Scientist: The target is the antitoxin SocA-like Panacea domain-containing protein: MTTVSSQTVANAFISLAKQRNKMLTPMQVLKLVYLAHGWTLGYTGKPLIHDKIEAWKYGPVVPALYETIRAYRSAPIPYPVPAPPDEQLSDEQSDMIRRVYNTYENMDGIQLSNLTHQQNTPWDKIYNQGTGDWAGIPDTLIKEFYQKKVAANGEEA

The starting minibinder is: FLEALLQRVKAEYEDLVIEEMDVPRIPGLDPHSEEAKAKRAAIHARAQARYDMVQKLLQMKRELQ

Colleague: Every structure and outcome here is a model's prediction, not an experimental result.

Scientist: The binder's Glu20 forms a salt bridge with the target's Lys57 and a hydrogen bond with its Tyr58, while the binder's Ala45 makes no lasting contact. Do Glu20Leu and Ala45Glu together reduce affinity?

Colleague: No, predicted affinity stays about level, so the starting design remains our template. Leu20 touches both target residues without the polar bonds, which suggests those bonds are dispensable. Glu45 finds no steady partner.

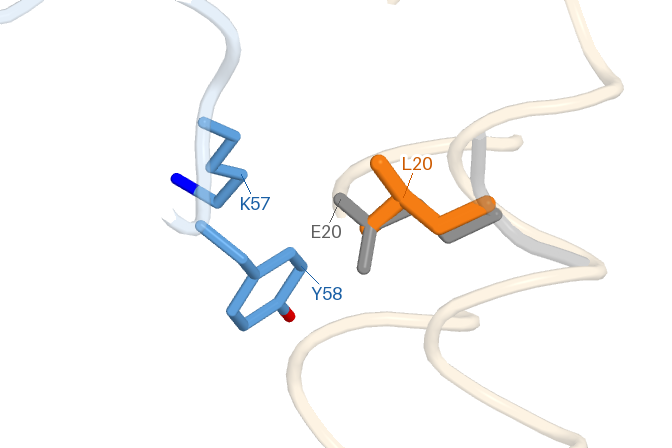
Glu20Leu beside the target's Lys57 and Tyr58, with the old side chain gray, the new one orange and target residues blue. Only one of the repeated predictions is pictured each time, with dashes for its possible hydrogen bonds; a bond that most other predictions lack is treated as absent in the text.

Scientist: Asp15 bonds to the target's Arg73 and Ser74, and Tyr51 touches its Ile110 and hydrogen-bonds to its Asn114. With Asp15Glu and Tyr51Phe, would the binder hold on more firmly?

Colleague: No, less firmly, by prediction. Glu15 keeps the salt bridge to Arg73 and the bonds to Ser74 but loses a backbone hydrogen bond to Arg73. Phe51 still meets Ile110 but lacks the hydroxyl for Asn114. Either mutation could be responsible.

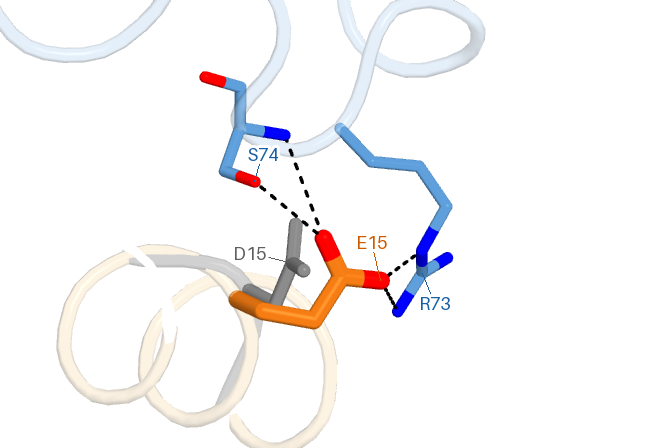
Asp15Glu with the target's Arg73 and Ser74.

Scientist: Ala11's backbone hydrogen-bonds to the target's Ser74. What's the verdict on Ala11Ile plus Glu20Arg, at the site facing its Lys57 and Tyr58?

Colleague: Indifferent: no real predicted change. Ile11 only grazes Ser74, and Arg20 lies against Lys57 and Tyr58 without polar bonds. Position 20 seems to tolerate even a reversed charge.

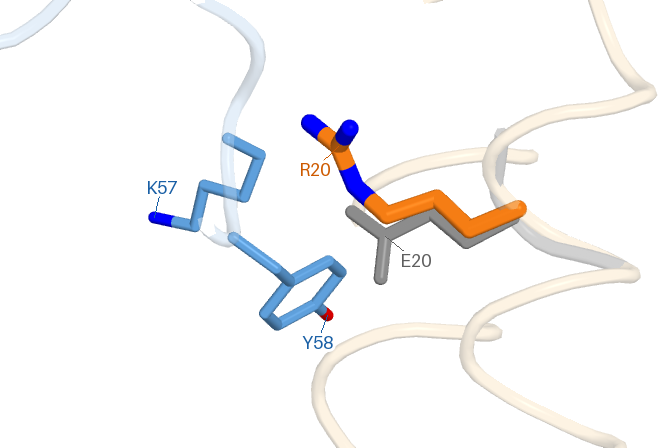
Glu20Arg with the target's Lys57 and Tyr58.

Scientist: Tyr13 rests on the target's Ile110, and Asp15 holds its Arg73 and Ser74. Is a variant with Tyr13His and Asp15Leu going to bind worse?

Colleague: Yes, far worse in the prediction. His13 still touches Ile110, but Leu15 merely leans on Arg73, with no salt bridge or hydrogen bonds. A hydrophobic group in that polar site is a plausible cause, though His13 may contribute.

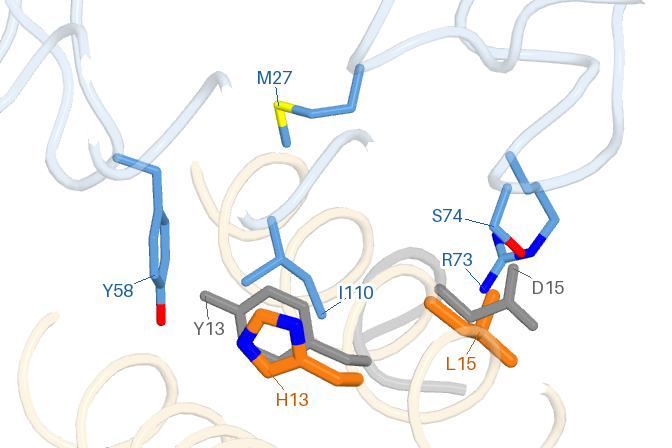
Asp15Leu and Tyr13His with the target's Arg73, Ser74 and Ile110.

Scientist: Glu14 hydrogen-bonds to the target's Thr25 and touches its Met27 and Ser74, while Glu19 pairs with its Arg73. Is it true that Glu14Asp with Glu19Ser leaves binding unaffected?

Colleague: Yes, computed binding is essentially unaffected. The shorter Asp14 loses Thr25 but keeps its other neighbours. Ser19 hydrogen-bonds to Arg73, perhaps standing in for the salt bridge.

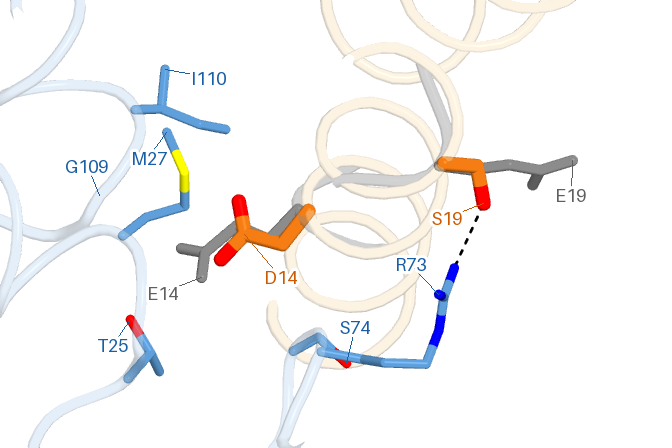
Glu14Asp and Glu19Ser with the target's Thr25, Met27, Arg73 and Ser74.

Scientist: Arg40 pairs with the target's Asp133 and lies against its Trp134. Does Arg40Lys, with Glu19Ala opposite the target's Arg73, reduce affinity?

Colleague: Yes, it reduces predicted affinity. Ala19 loses hold of the target, and Lys40 only brushes Asp133 and Trp134. Alanine cannot offer serine's side-chain hydrogen bond, and lysine lacks arginine's flat end for lying on a ring, so either loss may matter.

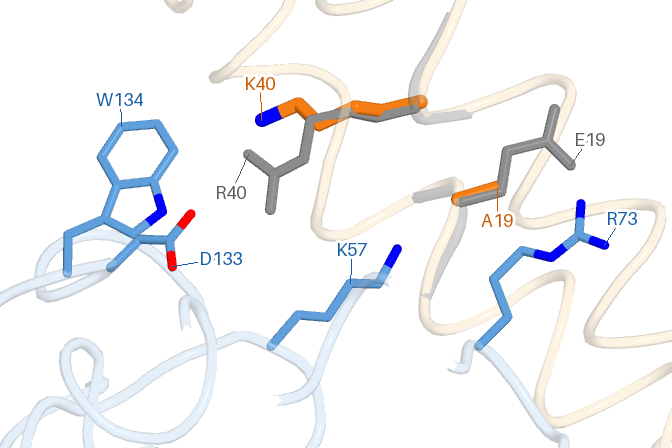
Arg40Lys and Glu19Ala with the target's Arg73, Asp133 and Trp134.

Scientist: Ile18 touches the target's Arg73. Would Ile18Phe give a firmer hold?

Colleague: Yes, the modelled hold is firmer, and this variant becomes the template. Phe18 reaches the target's Pro26, Met27, Leu30, Tyr66 and Arg70 as well as Arg73, and its backbone hydrogen-bonds to Tyr66. The ring probably fills a largely hydrophobic pocket that isoleucine leaves open. Arg73 also switches its salt bridge from the binder's Asp15 to Asp22.

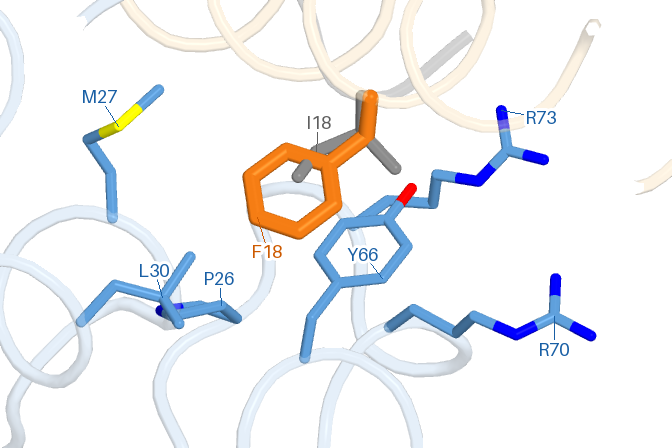
Ile18Phe with the target's Pro26, Met27, Leu30, Tyr66, Arg70 and Arg73.

Scientist: Arg25 touches the target's Tyr66, pairs with its Glu67 and sits near its similarly charged Arg70. What's the verdict on Arg25Tyr?

Colleague: Indifferent: predicted binding hardly moves, so the template keeps Arg25. Tyr25 has the same neighbours and hydrogen-bonds to Glu67. Relief from repulsion may offset the lost salt bridge.

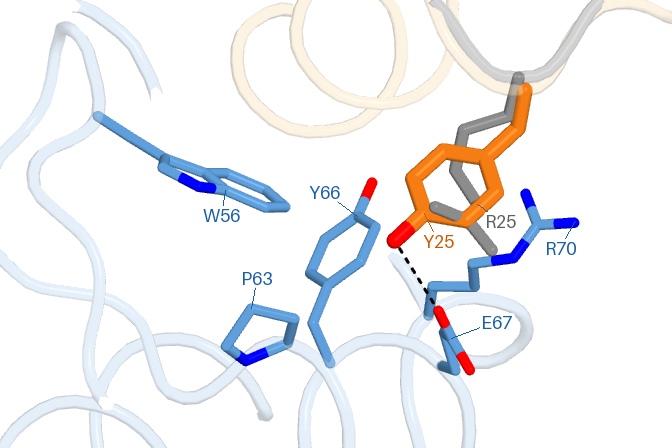
Arg25Tyr with the target's Tyr66, Glu67 and Arg70.

Scientist: Ala47, in the binder's second helix, just skims the target's Tyr58. Is the Ala47Pro variant going to bind worse?

Colleague: Yes, it is expected to bind far worse. Pro47 also skims Tyr58, but the binder's nearby His44 loses its hydrogen bond there and its close fit against the target's Lys57. Proline lacks the backbone amide hydrogen a helix needs, so it probably distorts this one.

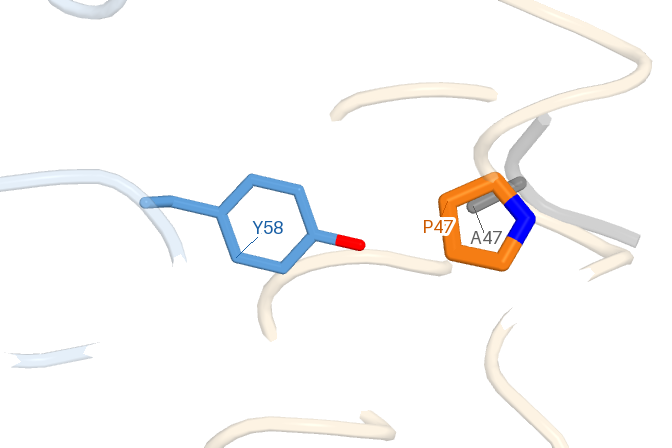
Ala47Pro with the target's Tyr58.

Scientist: Pro24 touches the target's Trp134. Is it true that Pro24Arg, together with Arg25Tyr beside the target's Glu67 and Arg70, leaves binding unaffected?

Colleague: No, predicted binding rises, and both mutations join the template. Arg24 keeps Trp134, forms a salt bridge with the target's Glu54 and meets its Trp56. Tyr25 hydrogen-bonds to Glu67 and also reaches Trp56. Since Arg25Tyr alone changes little, Arg24 likely drives the gain, though it may need the tyrosine beside it.

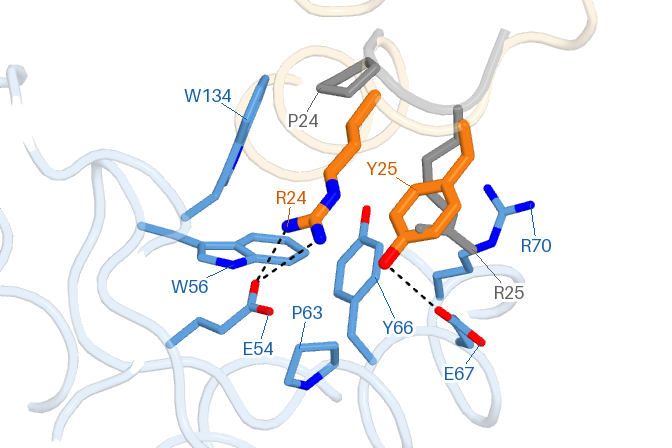
Arg25Tyr and Pro24Arg with the target's Glu54, Trp56, Glu67, Arg70 and Trp134.

Scientist: In this template, Glu20 still bonds to the target's Lys57 and Tyr58. Does Glu20Gln reduce affinity?

Colleague: No, computed affinity is much the same. Gln20 simply rests against Tyr58, another sign that the acid is optional here.

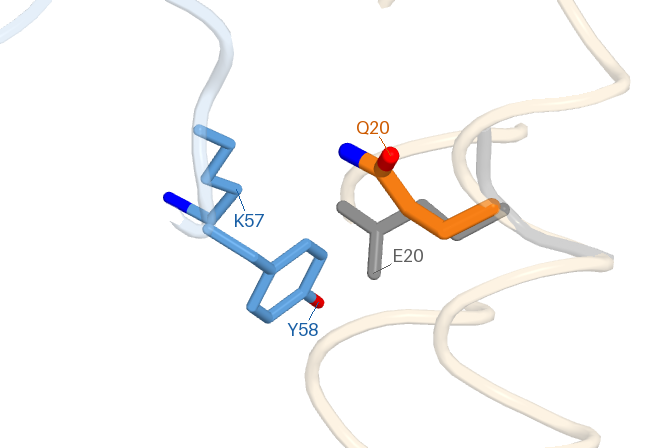
Glu20Gln with the target's Lys57 and Tyr58.

Scientist: Asp22 hydrogen-bonds to the target's Tyr66 and forms salt bridges with its Arg70 and Arg73. Would Asp22Asn make the binder hold on more firmly?

Colleague: No, about as firmly as before, by prediction. Asn22 loses the salt bridges but hydrogen-bonds to Tyr66 and Arg70, which may compensate.

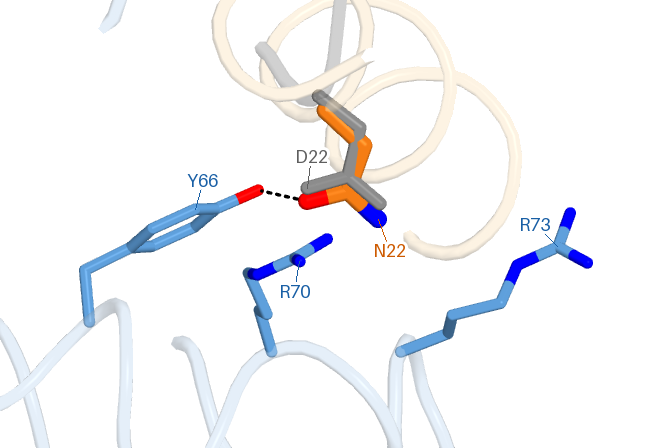
Asp22Asn with the target's Tyr66, Arg70 and Arg73.

Scientist: Tyr13 lies against the target's Ile110. What's the verdict on Tyr13Ile?

Colleague: Unfavorable: weaker predicted binding. Ile13 still touches Ile110, but the binder's Tyr51 loses its hydrogen bond to the target's Asn114. The large ring at position 13 may help hold Tyr51 in place.

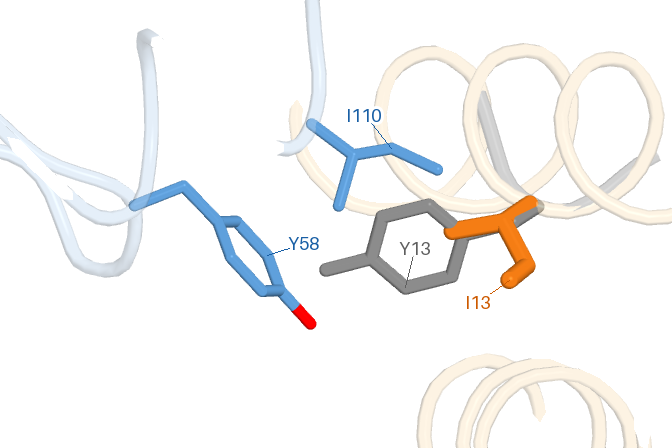
Tyr13Ile with the target's Tyr58 and Ile110.

Scientist: His44 hydrogen-bonds to the target's Lys57 and Tyr58. Is the His44Ile variant going to bind worse?

Colleague: No, it is predicted to bind about equally. Ile44 stays against Lys57, while the polar bonds from both position 44 and the binder's Glu20 disappear. Nonpolar contact seems to serve about as well at this patch.

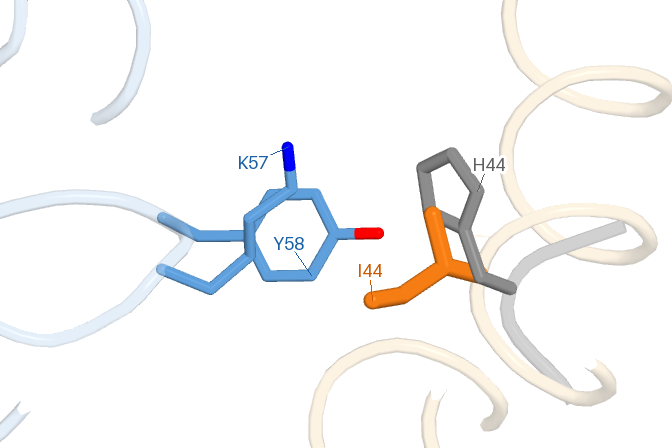
His44Ile with the target's Lys57 and Tyr58.

Scientist: Pro31, in the binder's loop, touches the target's Trp134. Is it true that Pro31Ile, with Glu20Gln facing the target's Lys57 and Tyr58, leaves binding unaffected?

Colleague: Yes, modelled binding is essentially unaffected. Ile31 keeps Trp134 and Gln20 keeps only its touch on Tyr58. The binder's His32 loses contact with Trp134, apparently at little cost.

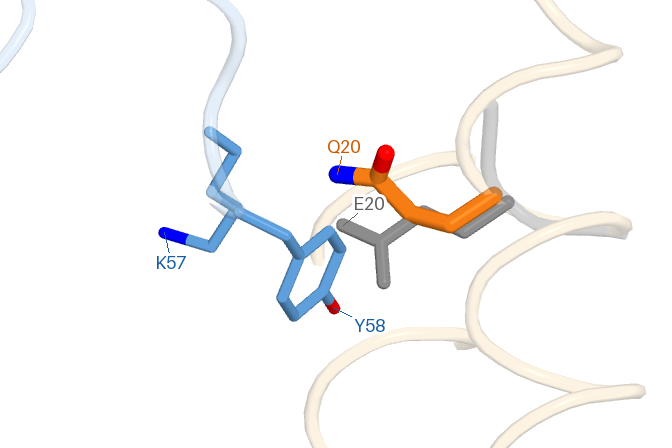
Glu20Gln with the target's Lys57 and Tyr58.

Scientist: In the template, His32 sits against the target's Trp134. Does His32Ile reduce affinity?

Colleague: No, it leaves predicted affinity about where it is. Ile32 scarcely reaches Trp134, again suggesting that this contact adds little.

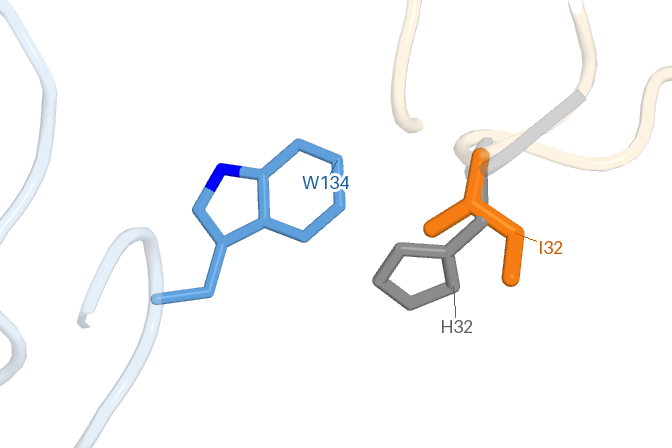
His32Ile with the target's Trp134.

Scientist: Glu14 hydrogen-bonds to the target's Thr25 and touches its Ser74. Would Glu14Gln give a firmer hold?

Colleague: No, the expected hold is about the same. Gln14 keeps Ser74, loses Thr25 and meets the target's Ile110. As with Asp14, the bond to Thr25 looks expendable.

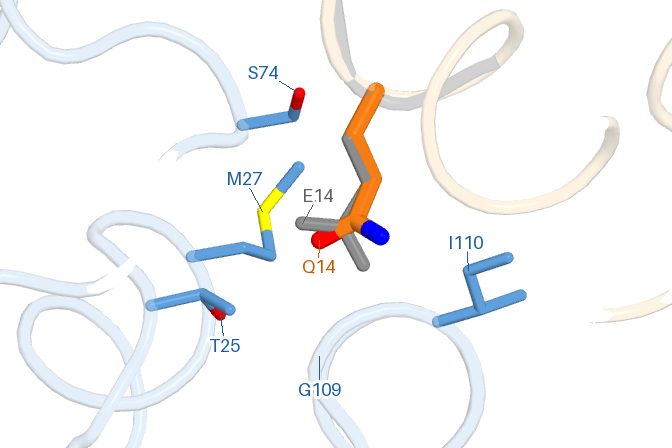
Glu14Gln with the target's Thr25, Ser74 and Ile110.

Scientist: Which design comes out best overall?

Colleague: The template carrying Ile18Phe, Pro24Arg and Arg25Tyr, which is predicted to bind better than the start and has a confidently modelled interface: FLEALLQRVKAEYEDLVFEEMDVRYIPGLDPHSEEAKAKRAAIHARAQARYDMVQKLLQMKRELQ

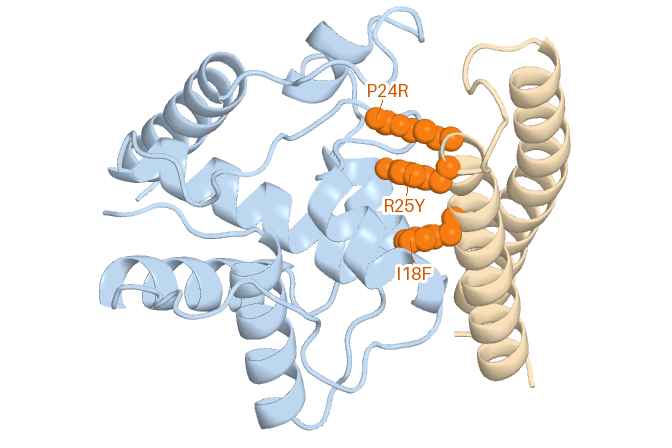
The whole final complex, with the target pale blue, the binder pale orange and the side chains that differ from the start as orange spheres.

Scientist: So what does this target want from a binder?

Colleague: The predictions favor a first helix that puts an aromatic ring at position 18, among the target's Pro26, Met27, Leu30 and Tyr66. They also favor arginine at 24, reaching the target's Glu54, Trp56 and Trp134, accompanied by tyrosine at 25. Tyr13 is worth keeping against the target's Ile110.

With less certainty, because the evidence comes from paired mutations, they favor Asp15 by the target's Ser74, Tyr51 by its Asn114, Arg40 on its Trp134 and a polar side chain at 19. Binder positions 11, 14, 20, 22, 31, 32, 44 and 45 tolerate the substitutions tried, even when salt bridges or hydrogen bonds vanish. The predictions argue against proline within the second helix at 47, isoleucine at 13 and, probably, a hydrophobic side chain at 15.